# Shaping an antibody against indole-3-glycerol phosphate synthase

The target is indole-3-glycerol phosphate synthase (trpC) from Aeropyrum pernix: MRDSFLQKAIASAKDRTSLLEEIAGNCSPKPGRPSLSSSIREWVYRVGGAVIAEYKRCSPSAGAISTLDPVSYVQATRDASAAYSVLTEPNWFCGSIELIPYFARYKPVLAKDFIVSETQIRIAACMGASAALLIMEALTPRELQELAAAASRYGVEVLVETPDASHAVEASRLAPGSIIGVNSRDLKTLRVDYEAMLREVSKAREQLPGEVILVAESGIDSPDKALKAFKAGAQAILVGTAFMKNPQLREKILAELLQIP

The starting binder is an antibody Fv: VH: EVQLVQSGAEVKKPGESLKISCKGSGYSFTSYWIEWVRQMPGKGLEWMGEIDPSDSYTKYEKNFKGQVTISADKSISTAYLQWSSLKASDTAMYYCARGTYWELSPKYAFDIWGQGTLVTVSS VL: EIVLTQSPGTLSLSPGERATLSCRSSQSLVHDDSNTYLHWYQQKPGQAPRLLIYKVSNRDSGIPDRFSGSGSGTDFTLTISRLEPEDFAVYYCMQDTHYPLTFGGGTKVEIK

The site consists mostly of target loops. One stretch, R185 to D193, mixes charged side chains with the hydrophobic L190 and V192. Another runs from K56 to I65, and R2, K8, W92 and K225 also belong to the site.

Binder residues carry the prefix H: for heavy chain or L: for light chain, and target residues have none. Numbering is sequential along each chain rather than by an antibody scheme. Every structure and outcome here is computed, and none is measured. A script chooses the changes and applies them to the current lead, the best design so far.

## The third loop of each chain

Design 1 changes W to Y at position H:102, E to D at H:103 and D to S at L:96. The starting antibody has no reliable placement on the target, so the old contacts are unknown. The modelled interaction stays just as poor, and the smaller side chains leave the placement unsettled.

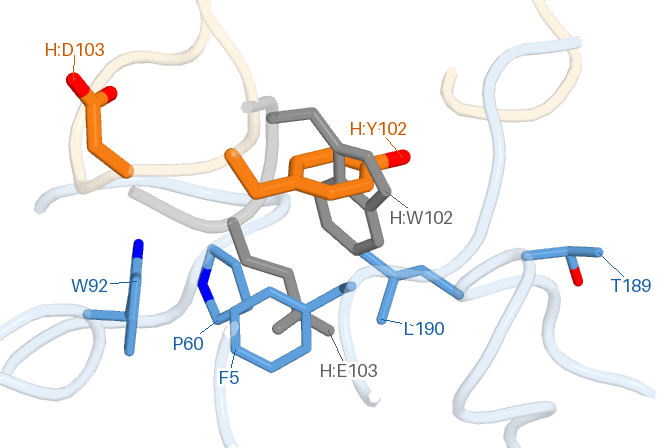
W to Y at H:102 and E to D at H:103 near target F5, W92 and L190, with the old binder laid onto the new pose, old side chains gray, new ones orange and target residues blue. These views use one predicted model apiece and draw its polar contacts as dashes; the description keeps to bonds found in a majority of the models.

Design 2 changes E to T at position H:103, again with no known contacts beforehand. The modelled interaction is no stronger or weaker. Removing this charge is not enough to settle the pose.

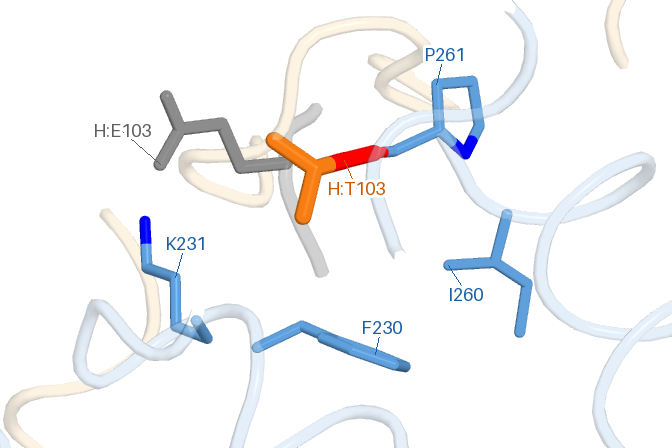
E to T at H:103 near target F230, K231 and I260, with the old binder overlaid on the new pose.

## The first loops and their neighbours

Design 3 changes S to D at position H:31, H to F at L:31 and S to G at L:34, none of which has a known partner. The modelled interaction gets stronger, and this becomes the current lead. A pose emerges in which H:D31 grazes R2, L:F31 brushes S61, R185, L190 and K245, and L:G34 just reaches K245. Such faint contacts do not reveal which change matters.

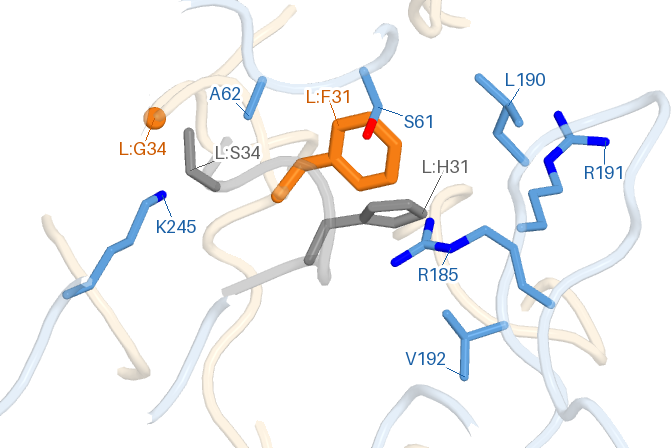
H to F at L:31 and S to G at L:34, with target S61, R185, L190 and K245.

Design 4 changes V to E at position L:30, where valine has no lasting contact. Modelled strength holds about level, so the lead stays. The glutamate forms a salt bridge with K245, while L:Y99 stops resting against T189. An exposed ion pair may barely repay the cost of displacing water.

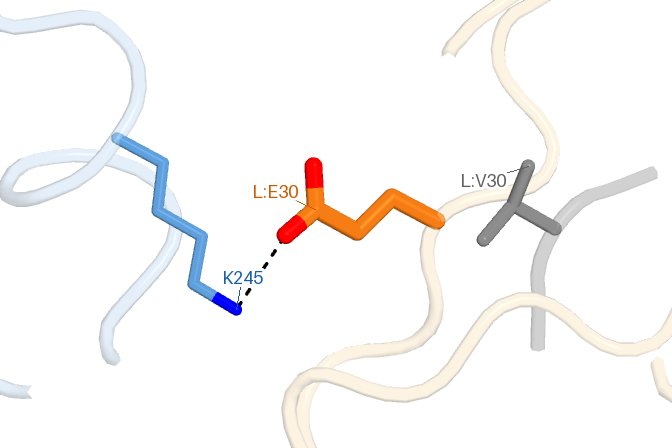
V to E at L:30 beside target K245.

Design 5 changes S to D at position H:54, D to E at L:33 and T to Y at L:97. In the lead, H:S54 hydrogen-bonds to R2, L:D33 rests against A62, and L:T97 pairs backbone to backbone with V192. The result is a weaker modelled interaction, and the changes are dropped. With no dependable pose left, the cause cannot be traced.

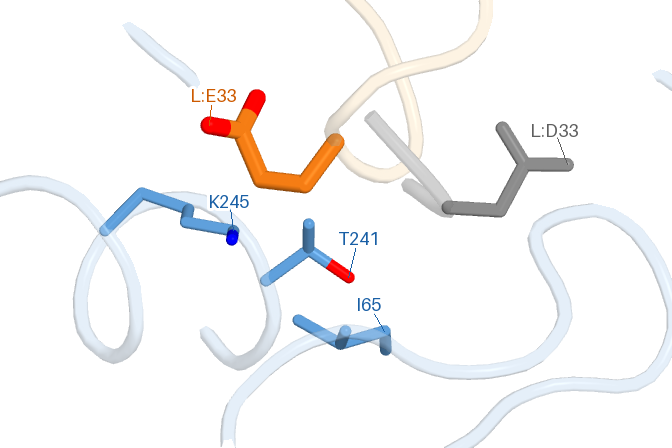
D to E at L:33 near target I65, T241 and K245, with the old binder overlaid on the new pose.

## Heavy and light loops around target R185 to V192

Design 6 changes T to E at position H:30 and W to Q at H:102. The threonine's backbone bonds to R2, and the tryptophan lies against L190. The modelled interaction strengthens, and both changes carry forward. Neither new residue keeps a contact, but H:L104 now covers L190, H:D52 meets K188 and L:D96 forms a salt bridge with R191. The benefit may come from this rearrangement, despite lost contacts with A62 and V192.

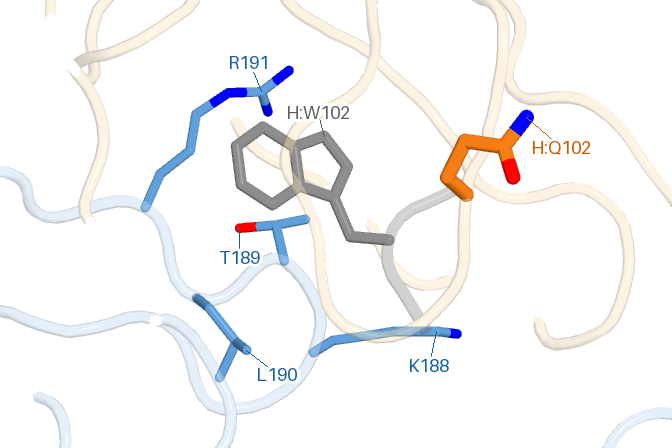
W to Q at H:102, with target K188 through R191.

Design 7 changes E back to T at position H:30 and N to Y at L:35. Neither old residue touches the target consistently. The modelled interaction gets weaker, leaving the lead in place. H:T30 regains its backbone bond to R2 and L:Y35 finds no partner. Losing the salt bridge between L:D96 and R191 may contribute.

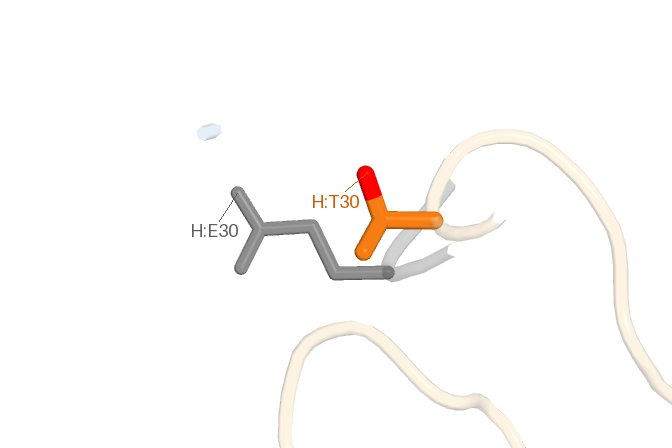
E to T at H:30, with no target residue close enough to draw.

Design 8 changes only T to Y at position L:97, where threonine now just brushes R191. This weakens the modelled interaction and is not kept. The tyrosine lies against V192 and bonds to it backbone to backbone, but the pose shifts. H:W33 and H:D52 leave K188, and H:K59 loses its salt bridge with D186. Here, fitting the ring seems to cost more than it returns.

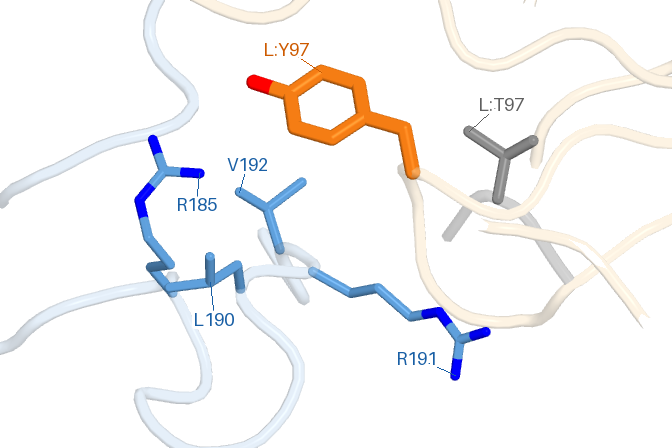
T to Y at L:97, with target R185, R191 and V192.

Design 9 changes F to Y at position L:31, D to E at L:33 and D to G at L:96. Beforehand, L:F31 rests on S61 and L190, L:D33 shares a backbone bond with S61, and L:D96 holds R191 by a salt bridge and a backbone bond. Modelled strength is essentially unchanged, and the lead stands.

In a shifted pose, L:Y31 bonds to R185 and the L190 backbone, while L:E33 reaches I65, T241 and A242. L:G96 keeps the backbone bond to R191, and H:E35 supplies a salt bridge. Gains and losses may cancel.

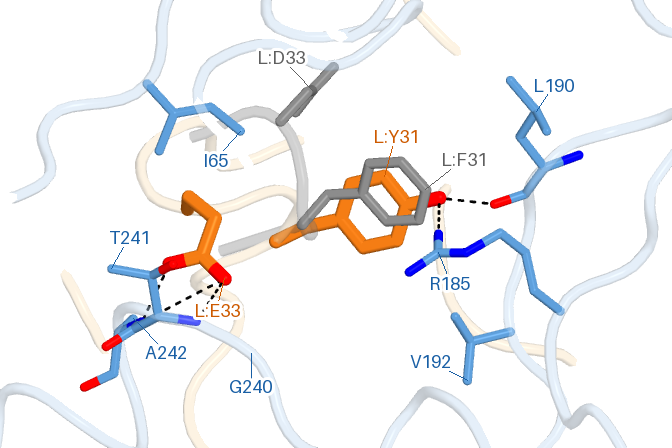
F to Y at L:31 and D to E at L:33 near target I65, R185, L190 and T241, with the old binder overlaid on the new pose.

Design 10 changes V to E at position L:30, which still lacks a steady partner. The modelled interaction hardly moves, so valine stays. This time glutamate makes no lasting contact either, suggesting a peripheral position.

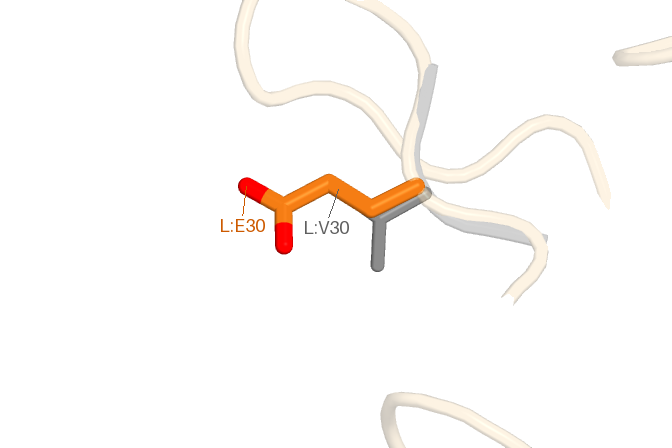
V to E at L:30, with no target residue within drawing range.

Design 11 changes W to Q at position H:33, where tryptophan lies against K188 and T189. The modelled interaction gets slightly stronger, giving a new lead. The pose shifts, glutamine hydrogen-bonds to R191, and H:E35 gains a salt bridge to the same arginine. A slimmer polar side chain probably gives R191 better access, while the lost salt bridge between H:D52 and K188 may limit the gain.

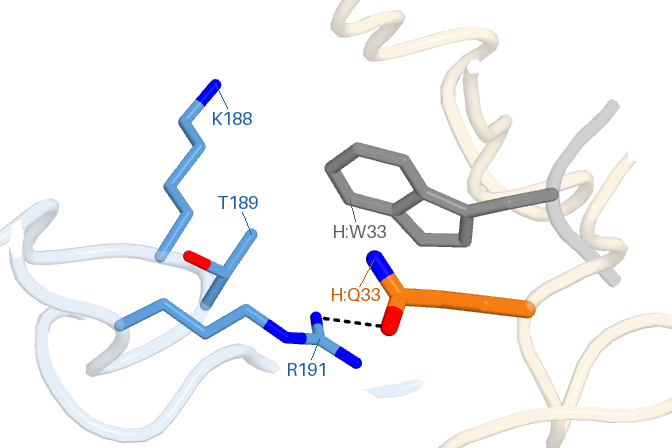
W to Q at H:33, with target K188, T189 and R191.

Design 12 changes E to T at position H:30 and T to Y at L:97. The glutamate grazes M1, and L:T97 again pairs with the V192 backbone. The modelled interaction comes out about even, and neither change is kept. H:T30 brushes R2, while L:Y97 retains the backbone pairing, rests on V192 and bonds to R185. L:F31 loses those same two partners, so one ring may simply be replacing another.

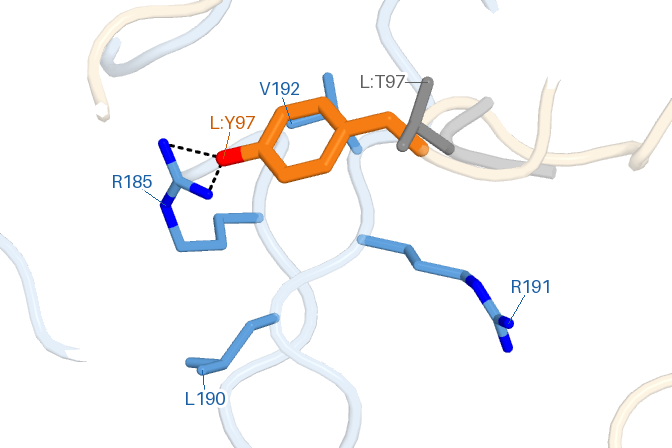
T to Y at L:97 among target R185, L190 and V192.

Design 13 changes T to E at position H:100 and H to M at L:98. The threonine lightly touches R191, and the histidine sits against V192. The modelled interaction becomes far weaker, and the design is discarded. No reliable pose remains. Glutamate might crowd the already acidic surroundings of R191, but losing the histidine could equally be responsible.

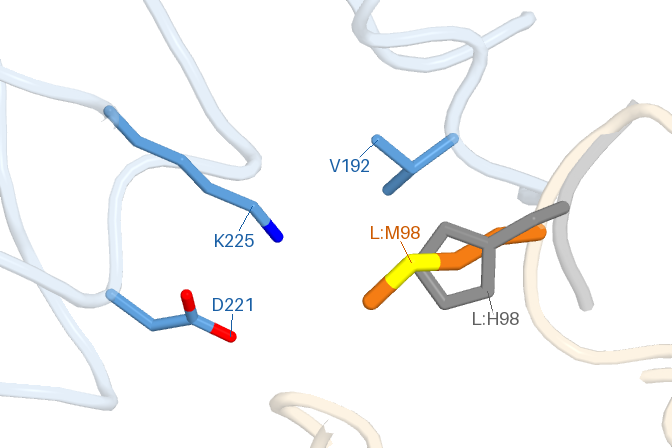
H to M at L:98, with target V192, D221 and K225.

Design 14 changes Q back to W at position H:33, L to F at L:29 and D to G at L:96. H:Q33 and the backbone of L:D96 both bond to R191, while L:L29 has no steady contact. Modelled strength falls sharply, so the lead is unchanged. Tryptophan rests on T189 instead of bonding to R191, phenylalanine grazes D221 and K225, and glycine keeps the backbone bond. Since H:33 alone makes only a slight difference in design 11, the light-chain changes probably contribute.

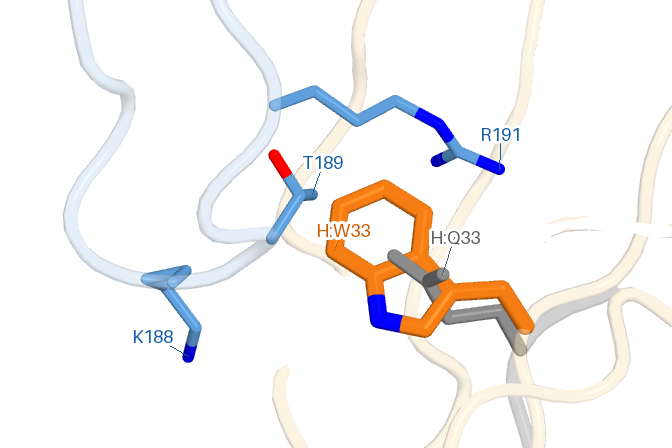
Q to W at H:33, with target K188, T189 and R191.

## The light chain between target S61 and R191

Design 15 changes only F to Y at position L:31, where phenylalanine lies against R185 and V192. A stronger modelled interaction makes this the current lead. Tyrosine hydrogen-bonds to R185 and the backbone of L190. Its hydroxyl likely satisfies polar groups that phenylalanine cannot. The same bonds appear in design 9, where the accompanying changes may mask their value.

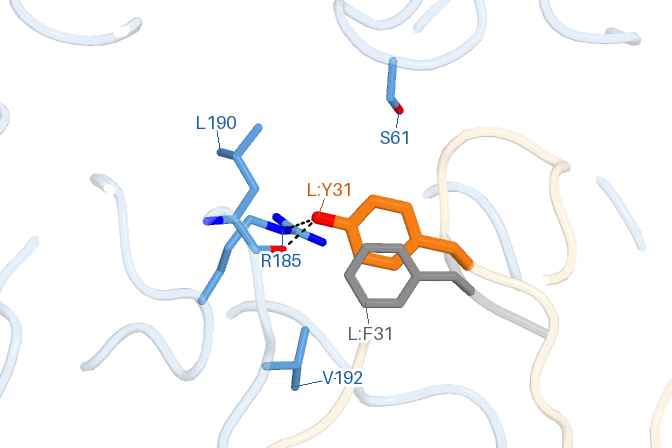
F to Y at L:31, with target S61, R185, L190 and V192.

Design 16 changes Q to W at position H:102, V to E at L:30 and T to Y at L:97. The glutamine skims K188 and T189, the valine skims D221, and the threonine pairs with the V192 backbone. Together the changes weaken the modelled interaction and are set aside.

H:W102 settles against F5, P60 and L190, L:E30 has no steady partner, and L:Y97 repeats its contacts from design 12. Meanwhile H:E35 loses R191, H:Y57 loses T189 and H:L104 loses W92. The added bulk may displace more useful contacts.

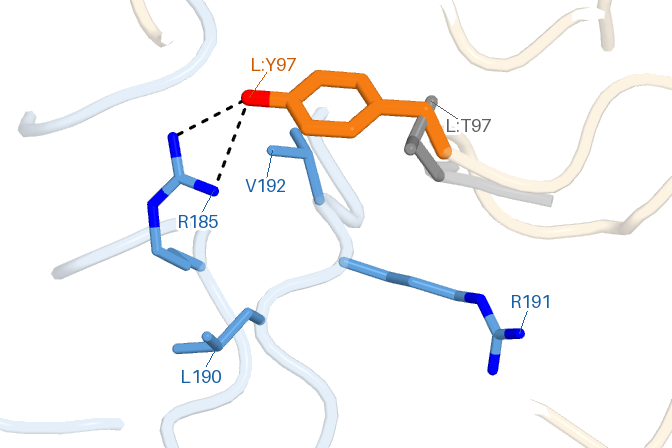
T to Y at L:97 beside target R185 and L190 through V192.

Design 17 changes D to E at position L:33, where aspartate hydrogen-bonds to S61 and nestles against S61 and A62. The modelled interaction gets weaker, so aspartate stays. Glutamate instead forms a salt bridge with K56, touches I65 and bonds to the A242 backbone, while H:D55 loses its salt bridge with K188. The charge is the same, so the extra length probably fits this loop less well.

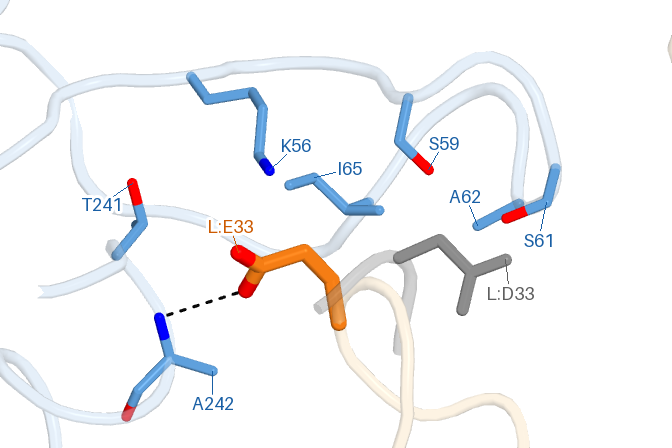
D to E at L:33, with target K56, S61, A62, I65 and A242.

Design 18 changes D to G at position L:96, whose backbone bonds to R191. The modelled interaction is far weaker, with no trustworthy pose, and the lead stays. That contact does not explain the drop, because glycine makes it in designs 9 and 14. Glycine may loosen the loop or remove helpful charge near R191, a cost that the other changes and shifted pose of design 9 could offset.

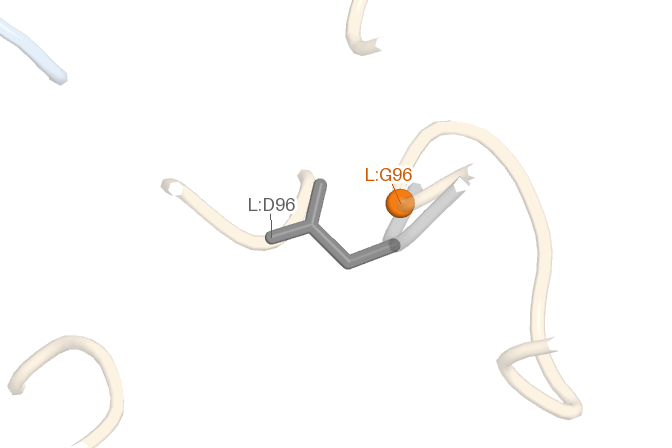
D to G at L:96, with the old binder overlaid on the new pose and no target residue close enough to draw.

## The whole interface

The best overall is design 15: VH: EVQLVQSGAEVKKPGESLKISCKGSGYSFEDYQIEWVRQMPGKGLEWMGEIDPSDSYTKYEKNFKGQVTISADKSISTAYLQWSSLKASDTAMYYCARGTYQELSPKYAFDIWGQGTLVTVSS VL: EIVLTQSPGTLSLSPGERATLSCRSSQSLVYDDGNTYLHWYQQKPGQAPRLLIYKVSNRDSGIPDRFSGSGSGTDFTLTISRLEPEDFAVYYCMQDTHYPLTFGGGTKVEIK

It differs from the start at H:E30, H:D31, H:Q33, H:Q102, L:Y31 and L:G34. Its modelled interaction is far stronger than the starting antibody's, though confidence in the predicted interface is only moderate.

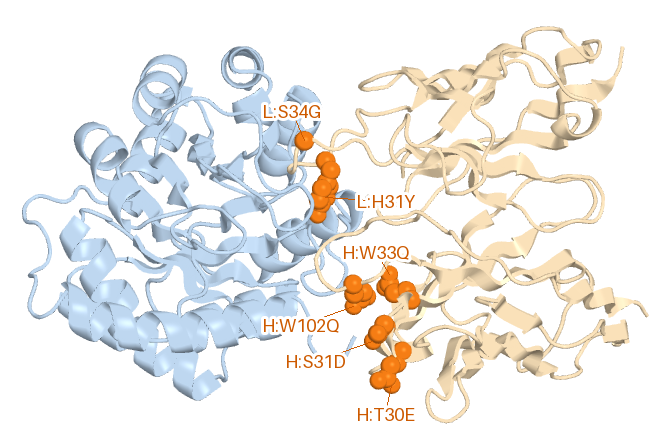
The final complex, with the target pale blue, the binder pale orange and side chains that differ from the start as orange spheres.

The predictions favor acidic and polar side chains placed around the target's basic residues. R191 is the hub, forming salt bridges with H:E35 and H:E50 and hydrogen bonds with H:Q33, H:T100 and the backbone of L:D96. Further out, H:D55 pairs with K188, H:E103 with K8, and L:D32 with K56 and R185. The target's acidic D186 takes H:K59 and H:Y57.

Close packing completes the fit, with H:L104 on W92, H:P106 on L190 and L:H98 on V192, whose backbone pairs with L:T97 and L:Y99. Many of these positions are never varied, so their roles rest on the modelled structure alone.

Single changes give the clearest guidance. They favor tyrosine at L:31 for its hydrogen bonds, the short aspartate at L:33 beside S61, aspartate over glycine at L:96 and, slightly, glutamine over tryptophan at H:33. The predictions argue against tyrosine at L:97 and against combining glutamate at H:100 with methionine at L:98, and they show no benefit from glutamate at L:30. Above all, they favor side chains that add a contact while preserving the existing hold on R185 to V192.